# Fitting a nanobody to a charged helical surface

A surface that mixes exposed hydrocarbon with charged side chains poses two problems at once. A binder has to cover the nonpolar groups, and it has to compensate the neighbouring charges for any water it displaces. The site studied here, formed by helices and loops, presented that mixture. It belonged to a two-component system response regulator from Desulfuromonas sp., and the sequence used may represent just one domain of that protein.

Target sequence: MERSRWPGMVRQLMAKTVLVVDDSASTRQTVTFVLGRSGYSVVAAIDGIDALRKIAEEPIDLIVTEVNMPNLSGVDFVEEVRKSEGCVDIPVIVLTIENDQKVRKRMKQLDCADWLEKPLKTESLLSSVESALANSGGKH

Starting nanobody (VHH): QVQLQESGGGLVQAGGSLRLSCAASGSISSRNVLTWYRQAPGKQREWVATMYNGKGKFYASSVEGRFTLSRDNAKNTVYLQMNSLKPEDTAVYYCNLYQRGKDYWGQGTQVTVSS

A model of the two together, with the target as the first chain:
């Protein structure tokens, strides 16, 4: 039985899915709790390779990612997202302790929607996610 | 249902080359992540290289510039060309395919690099 028989309404009521990519279990848990309480569906990944696996299988509406992770870095992960058909326009928010200006400039060149510094501030995360999703719904 | 078969391992002198193959059979999605890992005795499994959706290519820093991924879509096969091999490359190499929410693993192929 097909679940999407109701034209248009089911899509409007479906939760947006956020992928959180961070090698810190506490960060993944905190982001999941904060966004989950606000009605988002959250998928977690432990590094850039795991994140690629999640994107290959699930429709993702927004990404929250660290920069420094084992295996595939957040920069390399976002570079691949920007090259992938169907994923090129997914908004990306960086959540990191990283303060290197070259990395920050590179992520801006990759069209990241926001750069949030750790420690996580709940209101900043929620505001950034809401803003990024609102902008992606219009274009880009 | 997916099955993976690695091949191409063997004994080689330092500085030599080998080409590993990961042949996949069954229902293969165009959206997949194929990863080579390796594991030496007594060590944890180490990431070597990943091919994302048959196109994106990523390498661990320890092998970048020496190892190269390629593919043959007609044979559903991904290759790992390993050049300038060193004794520290000695390991069992495993192919992993991730698609449709599942991991598939090959049996592994032994690579031994003698000095």
């Amino acid at each position: 039985m097909e679940r999407s028989r109701w034209p248009g309404m089911v899509r409007q009521l479906m939760a947006k899915t956020v992928l959180v990519v961070d090698d810190s279990a506490s960060t993944r848990q905190t982001v999941t709790f904060v966004l989950g309480r606000s009605g988002y569906s959250v998928v977690a990944a432990i590094d850039g390779i795991d994140a690629l696996r999640k994107i290959a299988e699930e429709p993702i509406d927004l990404i929250v990612t660290e920069v420094n992770m084992p295996n595939l870095s957040g920069v390399d992960f976002v570079e691949e997202v920007r090259k992938s058909e169907g994923c090129v326009d997914i908004p990306v928010i960086v959540l990191t302790i990283e303060n290197d200006q070259k990395v920050r400039k590179r992520m801006k060149q990759l069209d990241c929607a926001d750069w949030l510094e750790k420690p996580l501030k709940t209101e900043s995360l929620l505001s950034s996610v809401e803003s990024a999703l609102a902008n992606s719904g219009g274009k880009h | 249902q997916v099955q993976l078969q690695e091949s191409g391992g063997g004994l080689v002198q330092a500085g030599g080359s080998l080409r590993l193959s990961c042949a996949a059979s069954g229902s293969i999605s165009s959206r997949n992540v194929l990863t080579w890992y390796r594991q030496a005795p007594g060590k944890q499994r180490e990431w070597v290289a990943t091919m994302y959706n048959g196109k994106g290519k990523f390498y661990a820093s320890s092998v970048e510039g020496r190892f190269t991924l390629s593919r043959d879509n007609a044979k559903n096969t991904v290759y790992l060309q390993m050049n300038s091999l060193k004794p520290e490359d000695t390991a069992v190499y495993y192919c992993n395919l991730y698609q449709r929410g599942k991991d598939y693993w090959g049996q592994g192929t032994q690579v031994t690099v003698s000095s």

All structures were modelled, and whether a mutation strengthened, weakened or maintained binding was decided by computation rather than measurement. Residues are numbered sequentially along each chain, not by an antibody scheme.

In the starting model, binder W47 and T50 lay against target I49, while Y52 and F58 of CDR2 covered target L52 and E80. In CDR3, Y98 rested on target R53 and E57, and binder D103 formed a salt bridge with that arginine. Each step was compared with the best design so far, called the reference, and only mutations that improved on it were carried forward.

## 1. Y52A

With Y52A in CDR2, the nanobody was predicted to bind more tightly, and it became the reference. The tyrosine had contacted target L52 and E80, whereas alanine reached only E80. However, hydrogen bonds appeared from binder S29 to target E57, from the binder G54 backbone to target E80, and from binder N96 to target R53. Removing the bulky ring may have let the surrounding groups settle closer.

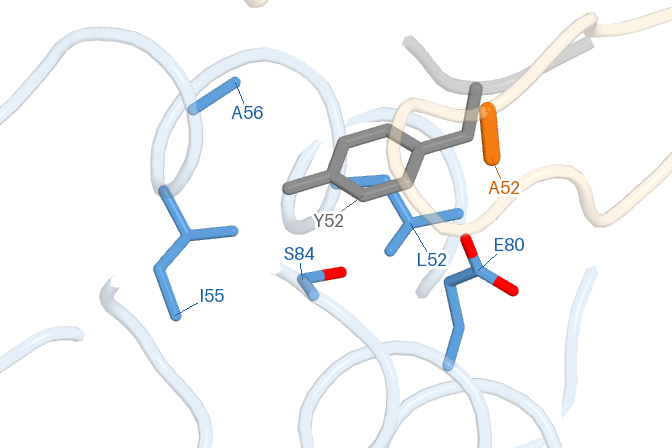
Y52A, with the old side chain in gray, the new one in orange, and target L52, I55, A56, E80 and S84 in blue. Each close-up shows one of several predicted models, with close polar atoms joined by dashes; the text follows the consensus of the predictions, so the two can differ.

## 2. Y98N, G101R and D103Q

The CDR3 mutations Y98N, G101R and D103Q together left predicted binding about the same and were not kept. Binder N98 hydrogen-bonded to target R53 and E57 but lost the tyrosine's contacts with target K54 and E58. Binder R101 made a backbone-to-backbone hydrogen bond with target E57, and binder Q103 held target R53 by a hydrogen bond in place of the salt bridge. Gains and losses apparently balanced.

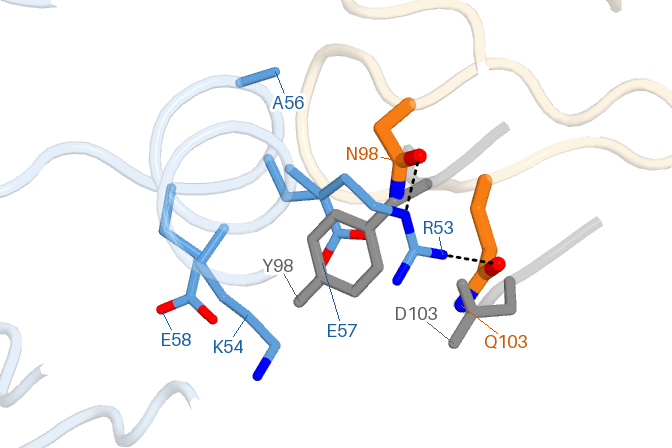
Y98N and D103Q beside target R53, K54, A56, E57 and E58.

## 3. R31K

R31K in CDR1 made the modelled interaction far weaker, so the reference stood. The arginine had rested against target A56. Lysine preserved its charge, but the variant could not be placed reliably on the target, leaving no contacts to explain the loss.

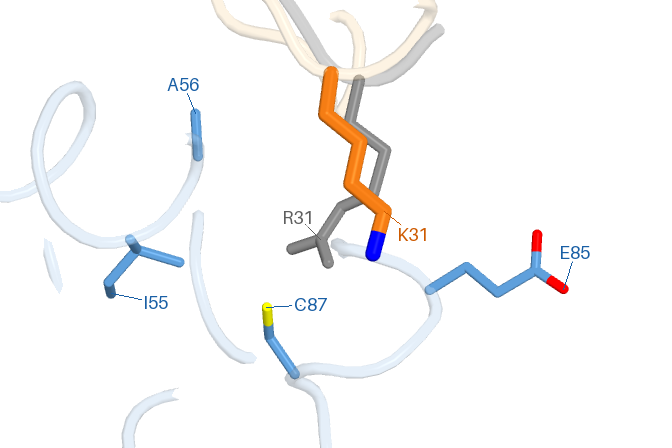
R31K near target I55, A56, E85 and C87.

## 4. R100K

R100K in CDR3 was expected to reduce affinity greatly and was set aside. The arginine had only grazed target E57, and lysine found no lasting partner. Elsewhere, the hydrogen bonds from binder G54 to target E80 and from binder Y98 to target E58 disappeared, as did the contact of binder Q99 with target E57. The cost in this design seemed to come from a wider shift of the interface.

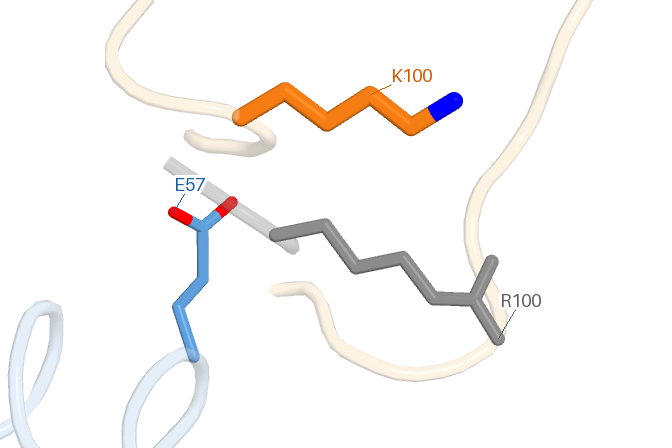
R100K beside target E57.

## 5. K57T

After K57T in CDR2, predicted binding was essentially unchanged, and the reference was retained. Neither side chain made a persistent contact with the target, which probably explained why the charge was dispensable.

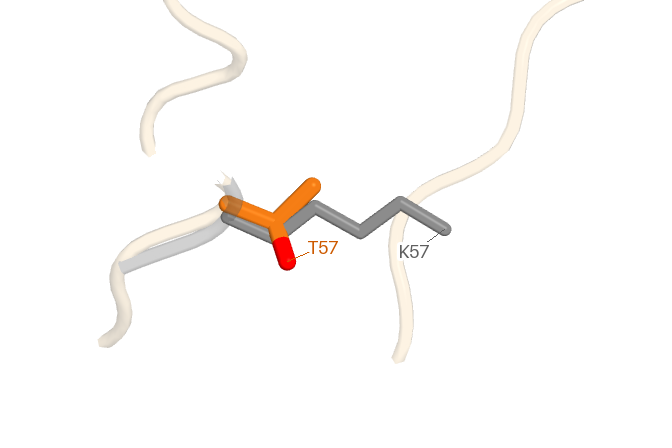
K57T, with no target residue near enough to be drawn.

## 6. S29D and R100S

The variant carrying S29D in CDR1 and R100S in CDR3 was expected to be a much weaker binder and was dropped. Binder S29 had hydrogen-bonded to target E57, which binder R100 also brushed. Adding a negative charge and removing a positive one near this glutamate could have caused repulsion. The variant had no dependable bound structure, however, and neither mutation was tried alone.

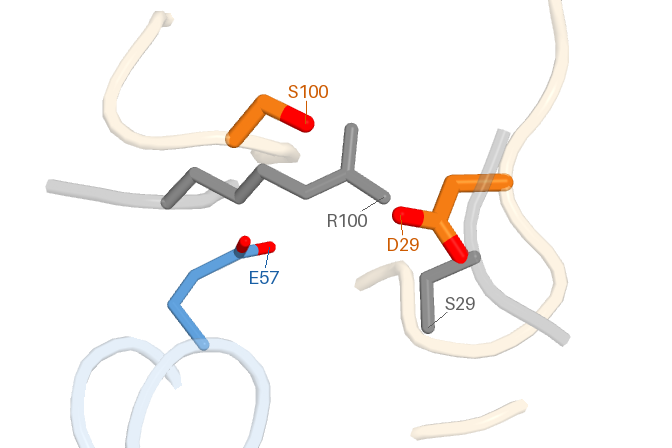
S29D and R100S around target E57.

## 7. T35R

Predicted binding was far weaker with T35R in CDR1, and the threonine stayed. It had lightly touched target I49 and R53. A long, positive side chain might have been crowded there or repelled by target R53, although the position of the mutant nanobody was too uncertain to confirm either idea.

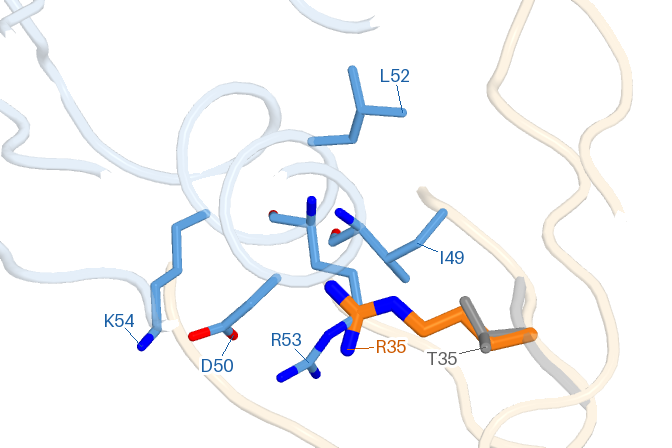
The T35R variant laid onto the earlier design's pose, with target I49, D50, L52, R53 and K54.

## 8. R31K, F58Y and Y98F

R31K, F58Y and Y98F, one in each CDR, were together expected to enhance affinity, and all three entered the reference. Binder F58 had contacted target L52, L72 and E80. Tyrosine in its place lay against target L72, D76 and E80 and hydrogen-bonded to both the side chain and the backbone of E80. Binder F98 kept only target R53 from the old tyrosine's partners, and binder K31 made no stable contact.

This step alone could not assign the credit. It did show that R31K, so costly by itself in step 3, was tolerated in different company.

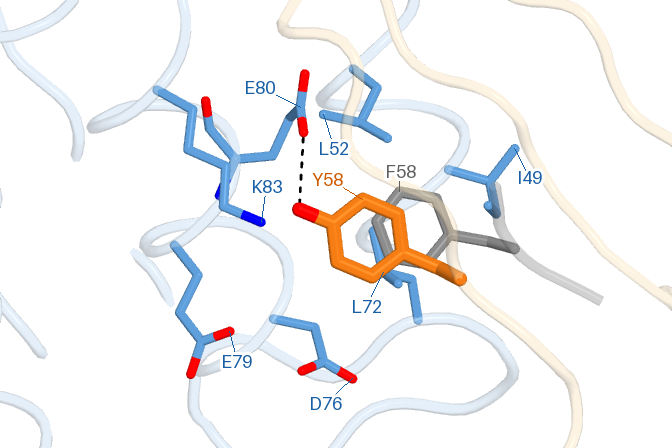
F58Y among target L52, L72, D76, E79, E80 and K83.

## 9. Y58F

With the CDR2 reversal Y58F, the nanobody was predicted to bind far more weakly, so Y58 remained. The mutation removed only a hydroxyl group, from a residue that had hydrogen-bonded to target E80, yet no trustworthy bound arrangement emerged. This suggested that the interface had come to depend on that polar link, although earlier designs had managed with phenylalanine.

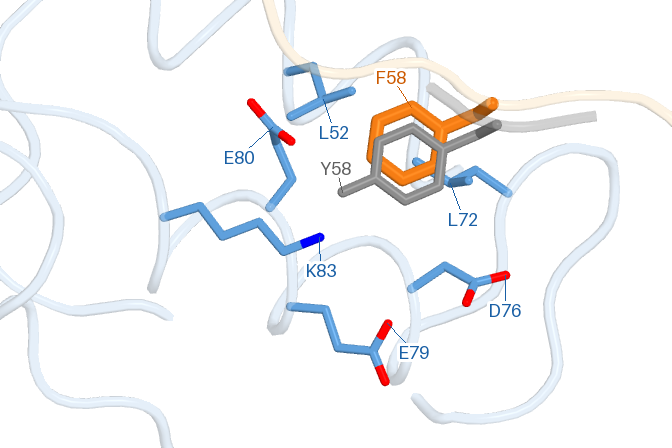
Y58F with target L52, L72, D76, E79, E80 and K83.

## 10. R100Y

R100Y in CDR3 made little difference to the modelled interaction and was not adopted. In this reference the arginine had no consistent partner, and tyrosine merely skimmed target E57. There was apparently little to lose or gain in the exchange.

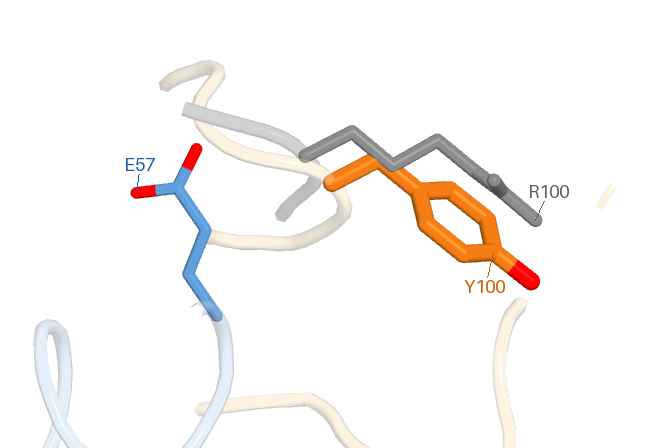
R100Y next to target E57.

## 11. N53T and G101P

The modelled interaction became much weaker with N53T in CDR2 and G101P in CDR3, and both were discarded. Binder N53 had brushed target E80, and threonine added only faint contacts with target A56 and S84. Proline lost the glycine's slight contact with target E57. Other binder residues gained contacts with that glutamate, but binder W47 left target L72. A branched threonine or a rigid proline may have distorted its loop, though their effects could not be separated.

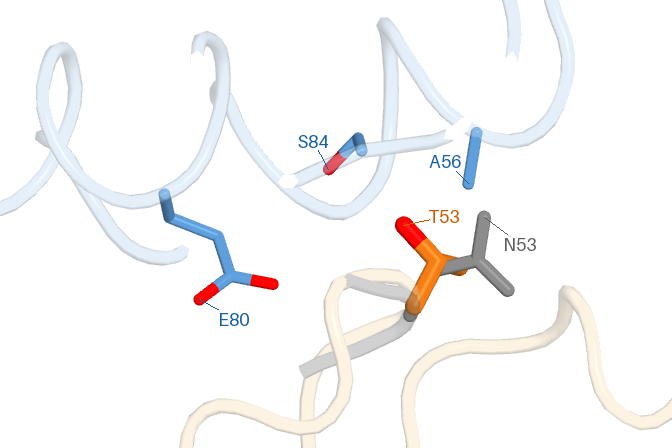
N53T near target A56, E80 and S84.

## 12. T35D

T35D in CDR1 was expected to reduce affinity and was not kept. The threonine had no stable contact in this reference, whereas aspartate formed a salt bridge with target R53. Stripping water from a carboxylate can cost more than an ion pair returns. Since both arginine and aspartate fared poorly, this position may have suited a small, neutral residue.

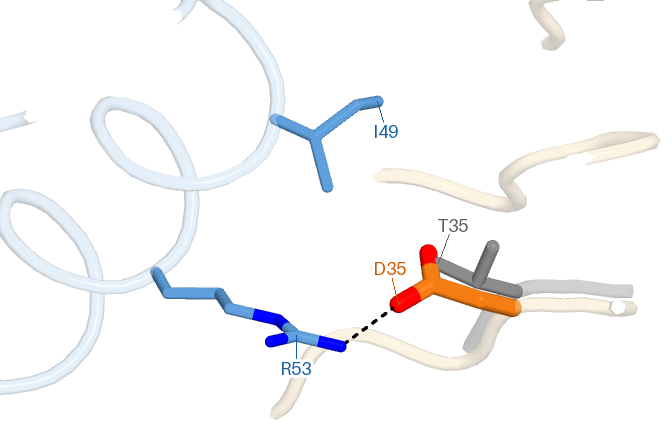
T35D beside target I49 and R53.

## 13. K102G

Predicted binding was stronger with K102G in CDR3, which gave a new reference. Neither lysine nor glycine held on to the target, but binder F98 gained a contact with target E57. Glycine permits backbone angles that other residues disfavor, so the benefit may have come from a better loop shape.

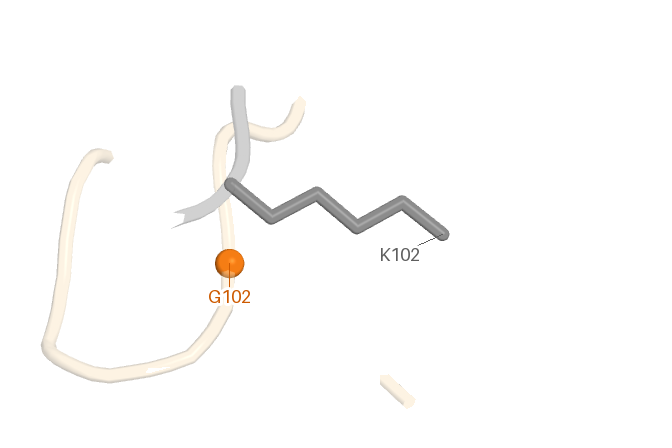
K102G, with no target residue within drawing distance.

## 14. F98Y

The CDR3 reversal F98Y gave a design expected to be a weaker binder, and phenylalanine was retained. Both rings lay against target R53, but tyrosine hydrogen-bonded to target E57 where phenylalanine had pressed against it. An exposed glutamate is already well served by water, so the new bond may not have repaid the lost packing.

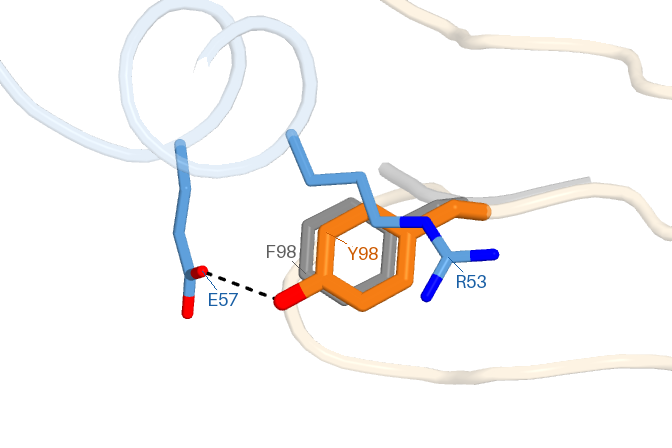
F98Y against target R53 and E57.

## 15. S29P and R100K

With S29P in CDR1 and R100K in CDR3, the nanobody was predicted to bind more tightly, and both mutations joined the reference. Local contacts did not explain this: binder position 29 had no regular partner before or after, and lysine leaned on target E57 as arginine had.

Farther away, binder V33 gained contact with target R53, and binder N53 hydrogen-bonded to target E80 and S84, while the backbones of binder G54 and G56 released E80. The pair may have reseated the nanobody. The contrast with step 4 suggested that the effect of R100K depended on the rest of the sequence.

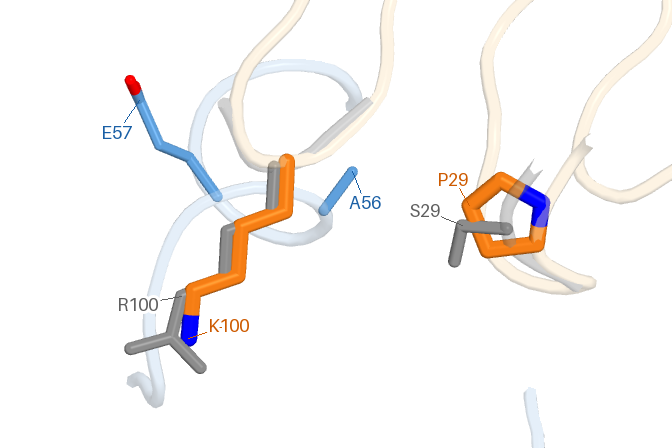
R100K and S29P with target A56 and E57.

## 16. N53W

N53W in CDR2 was expected to leave affinity roughly where it was, and the reference stood. Tryptophan gave up the asparagine's hydrogen bonds to target E80 and S84, spread across target I55, A56, S84 and C87, and bonded to the backbone of target E85. Neighbouring binder backbone groups took over the bonds to E80 and S84. The broader footprint brought no evident advantage.

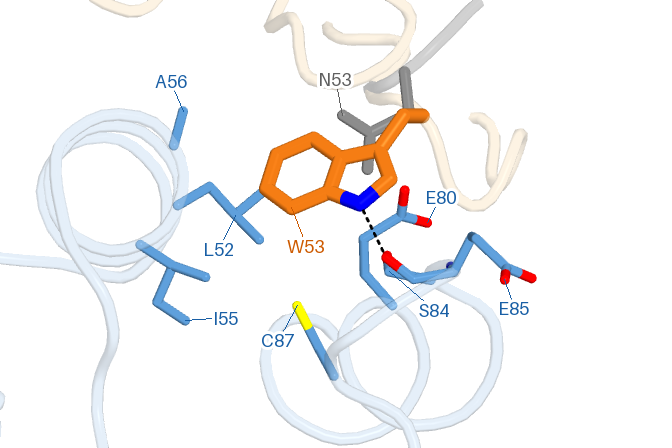
N53W among target I55, A56, E80, S84, E85 and C87.

## 17. Y58N

Y58N in CDR2 left the modelled interaction about as strong as before and was not carried forward. Asparagine covered less of the target, and binder N53 and K100 lost contacts, but position 58 still touched target L72 and hydrogen-bonded to target E80. Taken with step 9, this implied that the hydrogen bond mattered more than the aromatic ring.

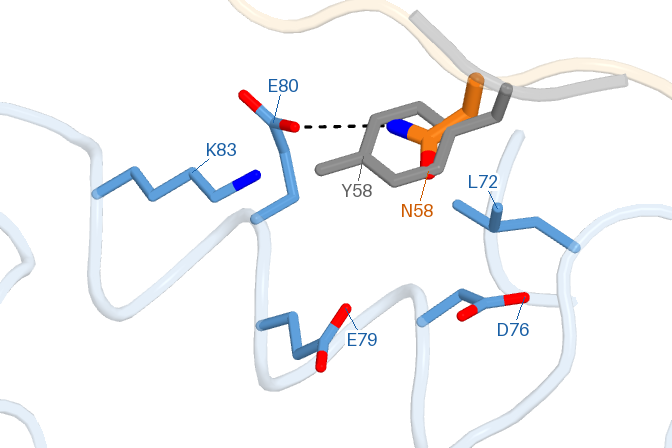
Y58N with target L72, D76, E79, E80 and K83.

## The final design

The best design was the reference from step 15, carrying S29P, R31K, Y52A, F58Y, Y98F, R100K and K102G. It was predicted to bind far more tightly than the starting nanobody, and its interface was modelled with confidence.

Final sequence: QVQLQESGGGLVQAGGSLRLSCAASGSIPSKNVLTWYRQAPGKQREWVATMANGKGKYYASSVEGRFTLSRDNAKNTVYLQMNSLKPEDTAVYYCNLFQKGGDYWGQGTQVTVSS

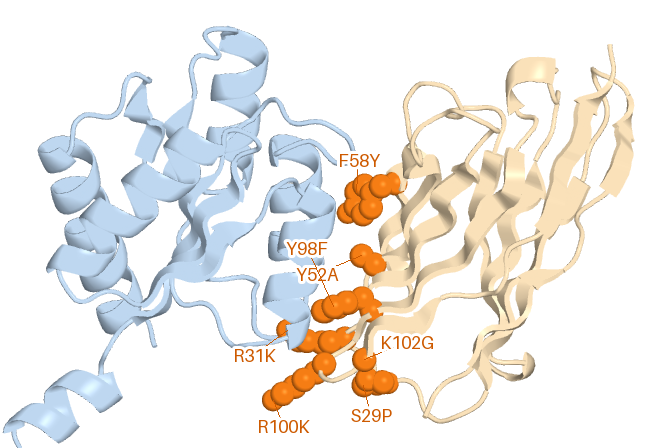
The whole final complex, with the target in pale blue, the binder in pale orange, and side chains that differ from the start as orange spheres.

## What this target wants from a binder

The predictions favored covering target I49, L52 and L72 with the largely nonpolar surfaces of binder V33, W47 and T50, and supplying target E80 with hydrogen bonds from CDR2. Binder position 58 did best with a donor, either tyrosine or asparagine, and position 52 preferred a small alanine to tyrosine. Binder position 53 accepted asparagine or tryptophan. Across target R53 and E57, the favored arrangement was phenylalanine at binder position 98, with glycine nearby at 102. Binder K31, bonded to the backbone of target E85, and binder K100, resting on target E57, completed the interface.

The predictions argued against a charge of either sign at binder position 35, removing the donor at 58, and restoring the hydroxyl at 98. They also disfavored the pairs S29D with R100S and N53T with G101P, while lysine at binder position 31 or 100 succeeded only alongside other mutations. An added salt bridge or hydrogen bond did not ensure stronger predicted binding, so each mutation had to be judged within the design that carried it.